# Reshaping a helical minibinder against an archaeal MBL fold metallo-hydrolase

How can a few rigid helices fit a surface where aromatic rings, exposed backbone and charges of both signs lie close together? This site on an MBL fold metallo-hydrolase from a Nitrososphaeria archaeon poses that problem. Its nonpolar groups offer surface to bury, while its polar groups need new partners if they lose their water.

Target sequence: MPYVYQGIEISWLGHASFYLKYSDMRIYFDPYKIKPKDKATHVFISHEHFDHLSIDDLKKIVKTDTNIIAPEPCRRQLSTLAMGVVKYVKAGEEYDLAGLRFKVVPAYNINKFREPGIVYHPKEARGVGYVVEVGGVKFYHTGDTDHIPEMKNLLVDVMFTPVSGTFVMTPEEAAEAVNEINPKIAIPMHYGAIVGSIKEVEEFKKKVKTQVVVLEKE

Starting binder, 92 residues: QLSPEELAEKLEKAAARLERAIQRMEQEGASHSEQQQLQDAAVEGAQLLDKKIREKYIGDLADAQDAEELLRAAKRFLKQLRKELRRQRHHQ

Computed backbone of the complex, before any changes:
Amino acid sequence: MPYVYQGIEISWLGHASFYLKYSDMRIYFDPYKIKPKDKATHVFISHEHFDHLSIDDLKKIVKTDTNIIAPEPCRRQLSTLAMGVVKYVKAGEEYDLAGLRFKVVPAYNINKFREPGIVYHPKEARGVGYVVEVGGVKFYHTGDTDHIPEMKNLLVDVMFTPVSGTFVMTPEEAAEAVNEINPKIAIPMHYGAIVGSIKEVEEFKKKVKTQVVVLEKE
Amino acid sequence: QLSPEELAEKLEKAAARLERAIQRMEQEGASHSEQQQLQDAAVEGAQLLDKKIREKYIGDLADAQDAEELLRAAKRFLKQLRKELRRQRHHQ
């Protein structure tokens, strides 16, 4: 059974993949190795890494008129997709697309180094997160990020936050970001598939002042 | 929890799976499905390695900008899996 928040069905499809169902809206975030739900009205893609952008998974859910929202680096892969209408976005933009309002937030690392001086997600790579309004509820999917200054003053009801460390915020950093943003609930993500485990989730819960909802993968 | 023998068996299977995925991409082309199969094989094999090594090679795969880069990253990772297999066999 899906988790329901204020009449909105929220499904964790694993890793950074989520599905929201409300009224006629069928919204996916970062579909990767998913068991598909309904065909999508909207798909949000945070960046072009294979654990967030998967053409094979998009084919499971995209129809001719599905709106796909993604940053420019996703163009090479998305241009090969036979269906869907792609809107390329960048941090700082706001849109109302087919009745769905959303803001685009940057997503980048400050201290997750691949090599000295080189992070896994540099700001210049143009990765993003999204604040999406569904049924009056603001959902923040961070993408792959550290606790960045642009998170300050976001208005968020439900936050999907990475917790695994290495490429993304550690449990402690994620808790600091959640406590700063002060959403109604926080839902940990980005664990259990490639990196991270329930252990990081338990550490996250210890430090968060907000209600934490740990979803089971569907 | 895995004995050296059990880990060696799993490493051998993971290396073979990754090698087959590499060969398929080289022979049949680099469709998105074939790239995903290669990525899946690599991620599965990475779970058998120490955290630091796992994270390095997963990062390399994620940063690949095209099929050619992905293939090179996968080949480097295959070499690492075989290296670890040899280490486990020395403990036997």

All structures and binding effects described here are computed, and none has been tested by experiment.

The starting binder uses mainly its second and third helices. Its Gln39, Val43 and Ala62 surround target Phe50, and its Ile58 lies against target Phe167 and Ile194. Binder Asp40 forms a salt bridge with target Lys33, as binder Asp60 and Asp63 do with target Arg114.

Each mutant is made from the current lead, initially the starting binder, and compared with it. Replacements carry forward only when their mutant becomes the lead.

## S33Y/E55Y/D63R

With S33Y/E55Y/D63R, the binder is predicted to rank far below the current lead. Binder Tyr33 finds no steady partner, and Tyr55 reaches target Val195 but gives up glutamate's hydrogen bond to Thr166. Arg63 puts a positive charge beside target Arg114, and both salt bridges to that residue disappear. Repulsion is a plausible cause, though the replacements cannot be separated.

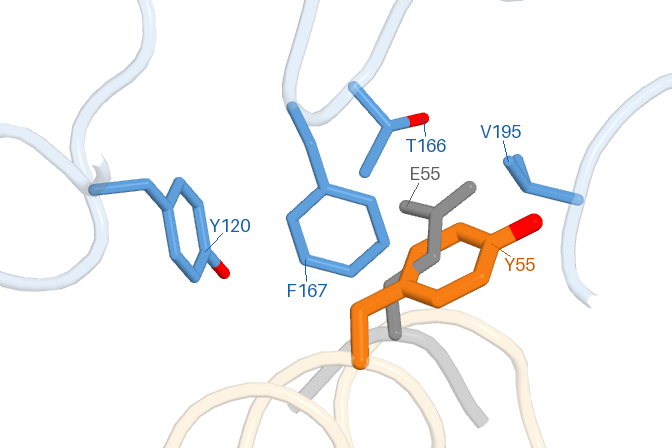
E55Y beside target Tyr120, Thr166, Phe167 and Val195, with the old side chain gray, the new one orange and target residues blue. These views use one predicted model apiece and draw its polar contacts as dashes; the text follows the consensus of the predictions, so the two can differ.

## V43A

For the binder carrying V43A, predicted association is strongly disfavored relative to the current lead. Binder Val43 rests against target Phe50, whereas alanine has no lasting contact. A new backbone hydrogen bond from binder Glu55 to target Tyr120 does not compensate, suggesting that covering the Phe50 ring matters.

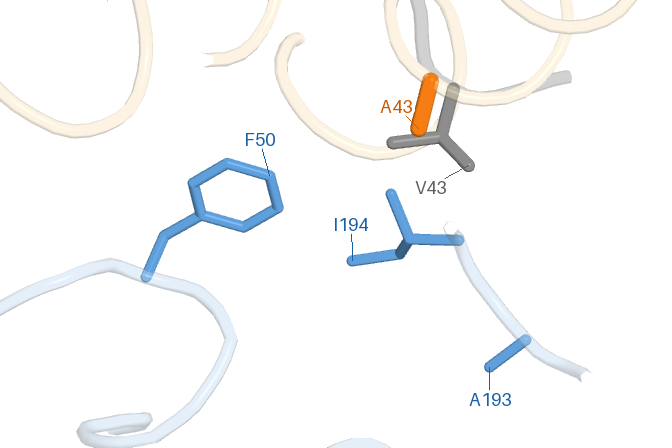
V43A with target Phe50, Ala193 and Ile194.

## Q47D

The Q47D mutant is expected to bind less avidly than the current lead. Binder Gln47 hydrogen bonds to the backbone of target Ile194, and aspartate loses this link. It is shorter and cannot donate a hydrogen bond, either of which could explain the result.

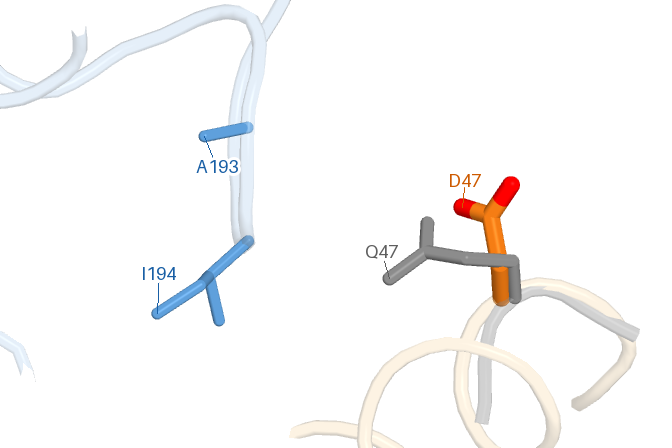
Q47D near target Ala193 and Ile194.

## R54Y/E55H/A62S

With R54Y/E55H/A62S present, the binder's modeled hold loosens. Binder Arg54 only grazes target Ile194, while Tyr54 bonds to its backbone and touches Val195 too. Binder Ser62 keeps alanine's neighbors, and His55 loses the hydrogen bond to target Thr166. Added contacts evidently need not improve a design, and the responsible replacement is unclear.

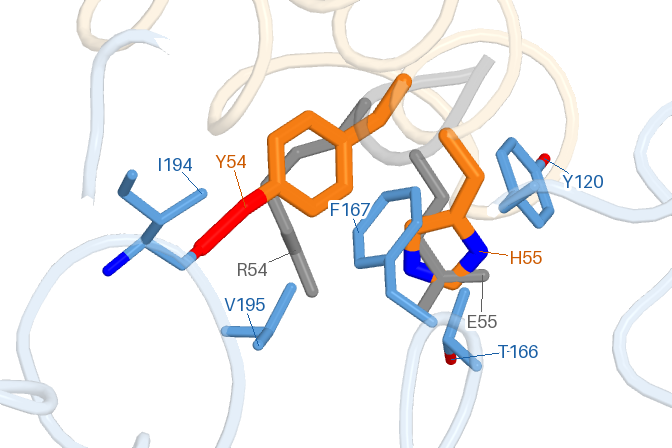
R54Y/E55H among target Tyr120, Thr166, Phe167, Ile194 and Val195.

## H32Y/Q36R/D63A

Set against the current lead, H32Y/Q36R/D63A is computed to be far worse. Binder Tyr32 trades histidine's contacts with target Gln77 and Thr80 for hydrogen bonds to the Ile55 and Asp56 backbone. Binder Arg36 forms salt bridges with target Asp56 and Asp57, but approaches the like-charged Lys33. Binder Ala63 cannot pair with target Arg114, and Asp60 lets go too. Binder Glu69 picks up that arginine, yet the rearranged network seems a poor substitute.

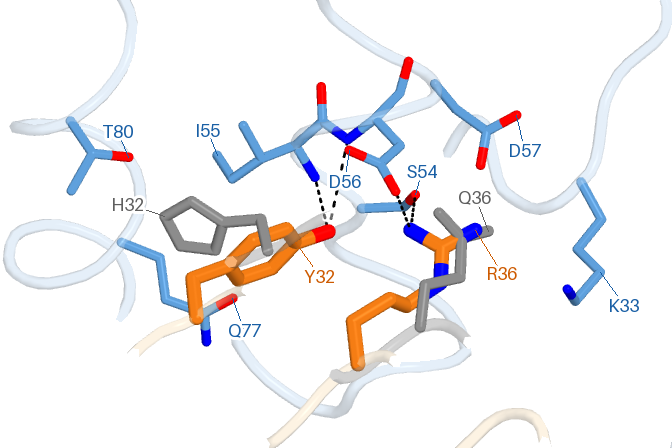
H32Y/Q36R with target Lys33, Ser54, Ile55, Asp56, Asp57, Gln77 and Thr80.

## V43M/G59V/A62V

With V43M/G59V/A62V, the binder likely ranks far below the current lead. Originally, binder Val43 and Ala62 flank target Phe50, and Gly59 skims Tyr120 and Phe167. All the replacements add bulk, so crowding is possible, but the mutant cannot be placed reliably enough to read its contacts.

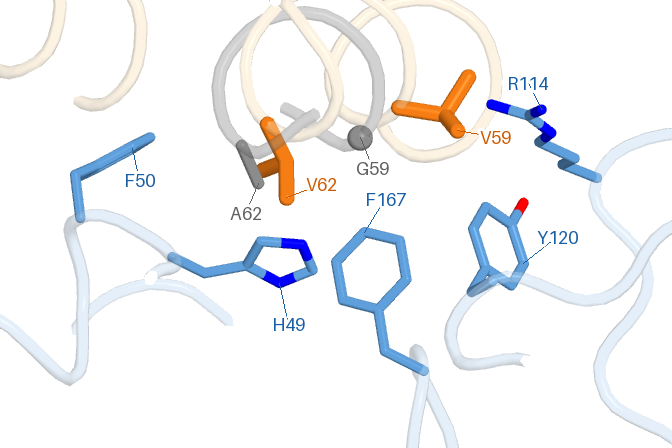
G59V/A62V near target His49, Phe50, Arg114, Tyr120 and Phe167.

## L61N

L61N makes predicted association much less favorable than for the current lead, and leaves the binding orientation uncertain. Binder Leu61 only brushes target Phe50, so direct contact explains little. Leucine may support the binder's own helices in a way that polar asparagine cannot.

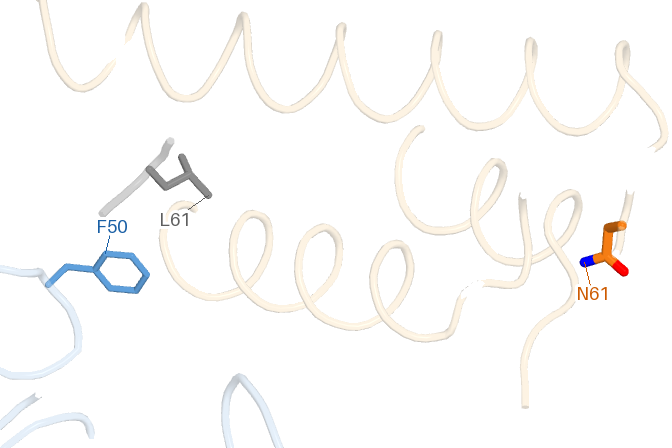
L61N, laid onto the earlier design's pose, beside target Phe50.

## Q39V/Q47L/K51N

The Q39V/Q47L/K51N mutant should bind far less avidly than the current lead, according to the prediction. In the lead, binder Gln39 touches target Phe50, Gln47 bonds to the Ile194 backbone, and Lys51 just reaches Thr166. Leucine's side chain cannot make that hydrogen bond, but without a trustworthy complex the cause stays open.

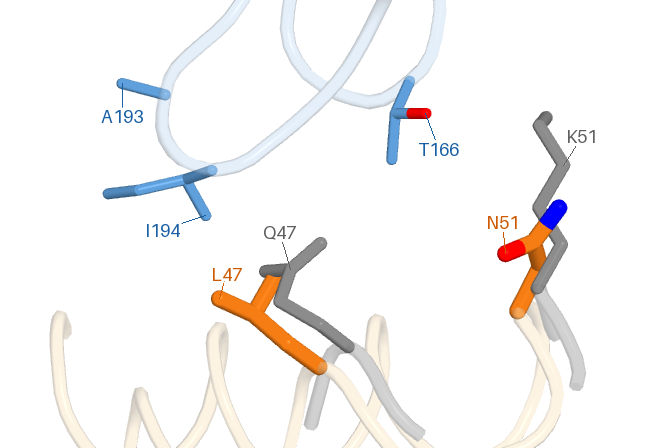
Q47L/K51N near target Thr166, Ala193 and Ile194.

## V43F/E55L/D60E

Once V43F/E55L/D60E is introduced, the binder's predicted hold weakens sharply. The replacements enlarge a side chain already against target Phe50, remove a hydrogen bonding partner of Thr166, and lengthen an acid paired with Arg114. No dependable arrangement emerges to show which matters most.

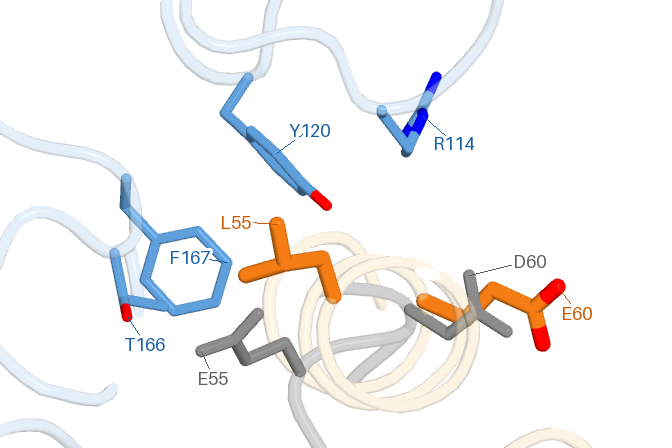
E55L/D60E with target Arg114, Tyr120, Thr166 and Phe167.

## A62Y

Compared with the current lead, A62Y is computed to be better. Binder Ala62 touches target His49 and Phe50. Tyrosine keeps both, extends to Phe167 and hydrogen bonds to Asp51. Binder Leu61 also settles against target Phe50, although binder Asp63 loses its bond to target His49.

A ring with a polar tip appears well suited to this aromatic patch with an acid at its edge. This mutant becomes the lead.

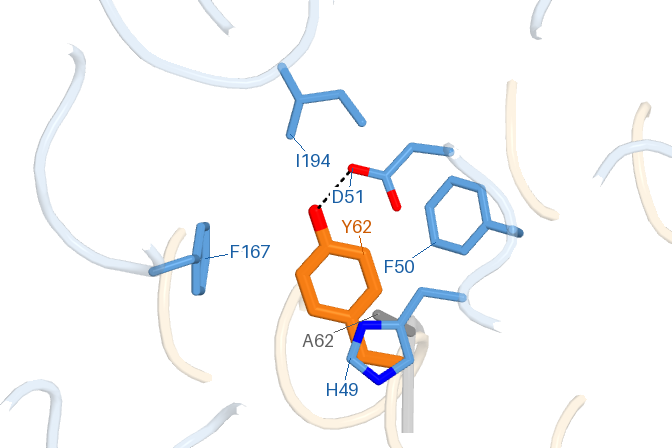
A62Y among target His49, Phe50, Asp51, Phe167 and Ile194.

## Q36N/G59Q/Q65N

With Q36N/G59Q/Q65N, the binder is expected to rank far below the current lead. Binder residue 36 switches its hydrogen bond from target Ser54 to Asp56, and Asn65 keeps a backbone bond to target Arg76. Binder Gln59 presses against target Arg114 and Tyr120, where glycine bonded to Arg114 through its backbone. Binder Asp60 loses its salt bridge and Tyr62 leaves target Phe167, so the added side chain may displace its neighbors.

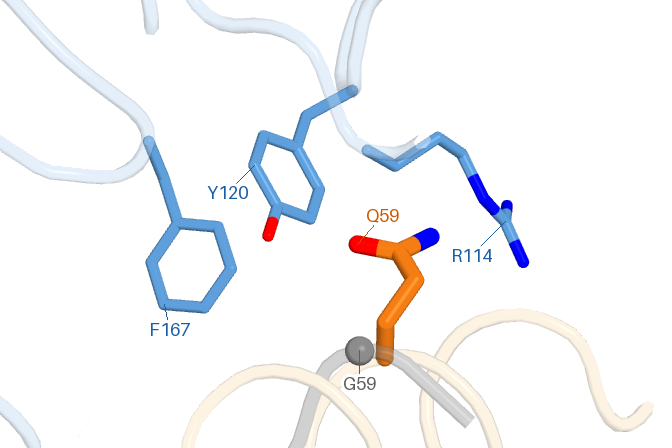
G59Q beside target Arg114, Tyr120 and Phe167.

## Q47R/R54L/Q65K

For the binder carrying Q47R/R54L/Q65K, predicted association is favored over the current lead. Binder Arg47 extends glutamine's backbone hydrogen bonding from target Ile194 to Ala193 as well. Binder Leu54 nestles against target Phe167 and Val195, where arginine had no steady contact. Binder Lys65 only skims target Arg76, and binder Glu55 loses its bond to target Thr166.

A longer donor and added nonpolar contact could both help, but neither is tested alone. All three replacements enter the lead.

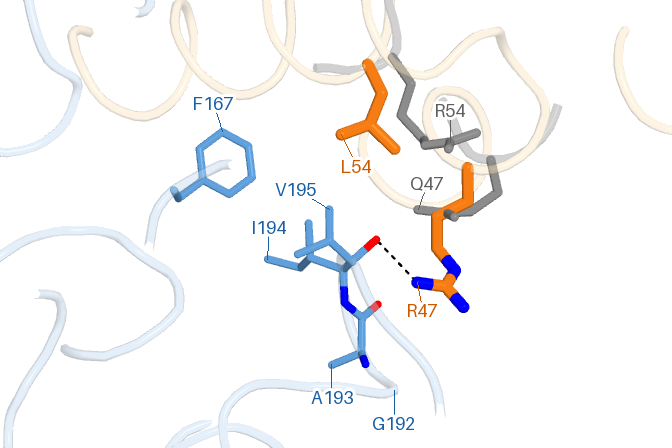
Q47R/R54L with target Phe167, Gly192, Ala193, Ile194 and Val195.

## S33T/A42V/E55K

The S33T/A42V/E55K mutant is predicted to bind more avidly than the current lead. Binder Thr33 keeps serine's hydrogen bond to target Asp56, and Val42, like alanine, makes no steady target contact. Binder Lys55 retains the backbone bond to target Tyr120 and now also lies against that residue, as does binder Tyr62.

Closer packing around Tyr120 may outweigh the loss of contacts with target Gln77 and Thr166 by binder His32 and Lys51, respectively. The credit belongs to the set, which becomes the lead.

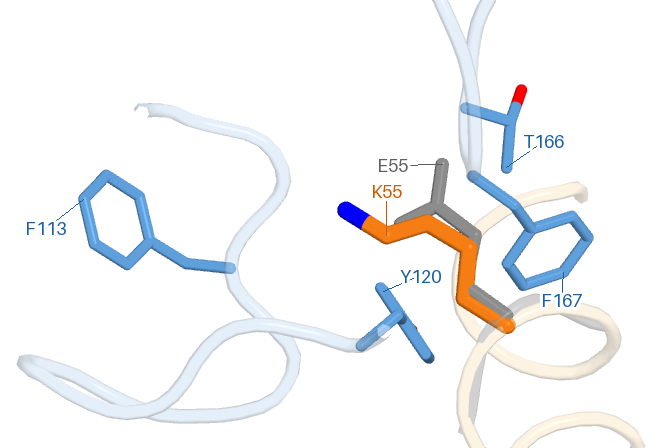
E55K near target Phe113, Tyr120, Thr166 and Phe167.

## Q39H

With Q39H in place, the binder's modeled hold stays about the same. Binder His39 leans on target Phe50 as glutamine does, suggesting that either covers this part of the ring adequately. The lead keeps Gln39.

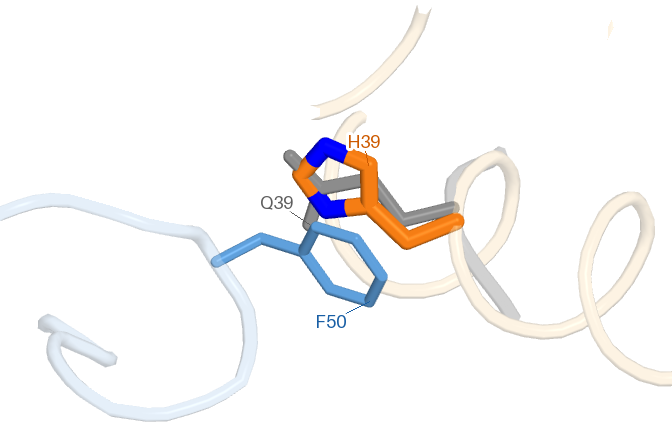
Q39H beside target Phe50.

## K51R

Relative to the current lead, K51R is computed to be roughly equivalent. Binder Lys51 hardly meets target Thr166, while arginine hydrogen bonds to it and touches Val195. The cost of ordering and desolvating a flexible side chain may offset these gains. Lys51 stays.

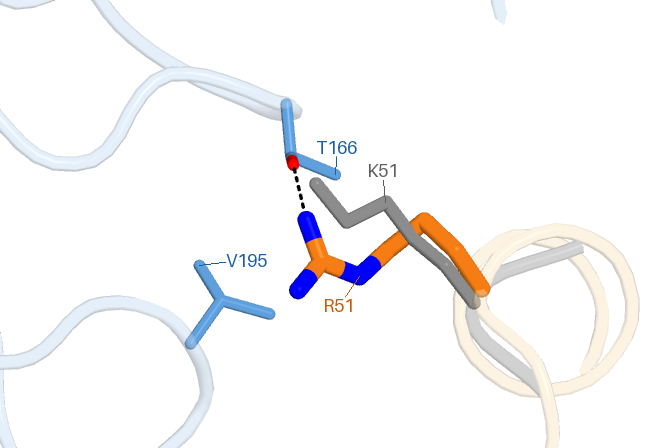
K51R with target Thr166 and Val195.

## L61Y

With L61Y, the binder likely ranks far below the current lead. Binder Tyr61 still touches target Phe50, but contacts fail elsewhere. Binder Arg47 loses its bond to the target's Ile194 backbone, Lys65 loses the backbone bond it makes to Arg76 in the lead, and Asp40 sits less closely against Lys33. The larger ring may shift the binder's helices.

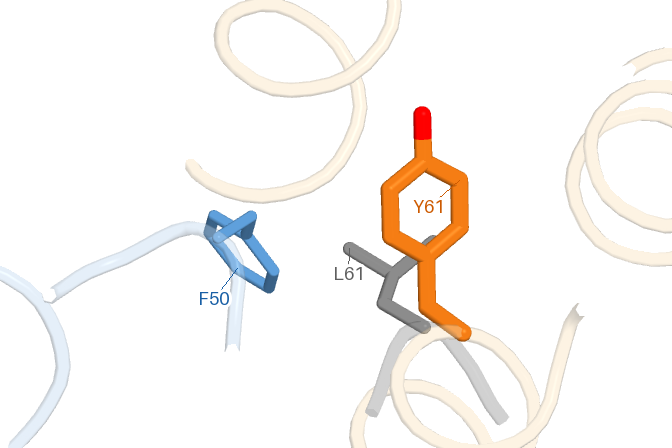
L61Y beside target Phe50.

## L54I/K55R/L61F

For L54I/K55R/L61F, predicted association is heavily disfavored relative to the current lead. Binder Ile54 scarcely reaches target Phe167 and Val195, and Arg55 keeps its backbone bond to target Tyr120 but no longer lies against it. Binder Phe61 still meets target Phe50, while Arg47 and Asp40 lose contacts much as they do with L61Y. That recurrence hints that a ring fits poorly at position 61, though the other replacements may contribute.

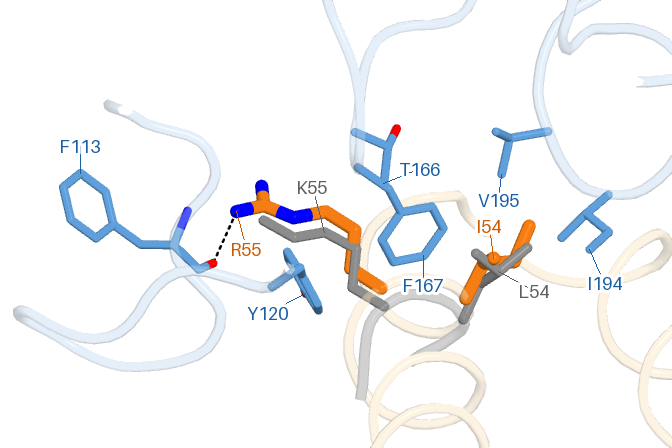
L54I/K55R among target Phe113, Tyr120, Thr166, Phe167, Ile194 and Val195.

## What this target wants from a binder

The best design overall carries S33T/A42V/Q47R/R54L/E55K/A62Y/Q65K. It is predicted to bind far better than the starting design, with a confidently modeled interface.

Final sequence: QLSPEELAEKLEKAAARLERAIQRMEQEGASHTEQQQLQDAVVEGARLLDKKILKKYIGDLYDAKDAEELLRAAKRFLKQLRKELRRQRHHQ

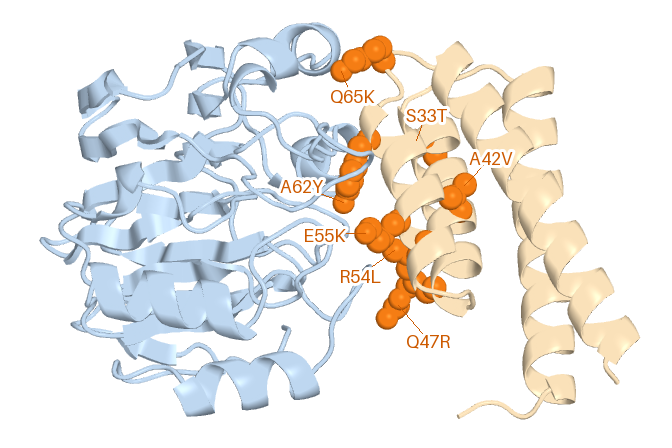
The whole final complex, with the target pale blue, the binder pale orange and side chains that differ from the start shown as orange spheres.

The predictions favor a closely fitted nonpolar center. Binder Val43 and Leu61 meet target Phe50, while binder Tyr62 spans Phe50, Tyr120 and Phe167 and bonds to Asp51. Single replacements support all three choices. Binder Leu54 and Ile58 cover the target patch formed by Phe167, Ile194 and Val195.

Around this center, the models favor a long hydrogen bond donor at binder position 47 for the target's Ala193 and Ile194 backbone. They also favor keeping binder Gly59, Asp60 and Asp63 facing target Arg114, and Lys55 along Tyr120, though this evidence comes from combined replacements. Binder His32, Thr33, Gln36 and Asp40 supply polar contacts at the rim. Position 39 accepts glutamine or histidine, and position 51 lysine or arginine.

The predictions argue against shrinking binder Val43, shortening position 47 to an acid, or replacing Leu61 with a small polar or aromatic side chain. More tentatively, they discourage bulk at position 59 and positive charge at 63. They favor new contacts that leave the surrounding fit largely intact.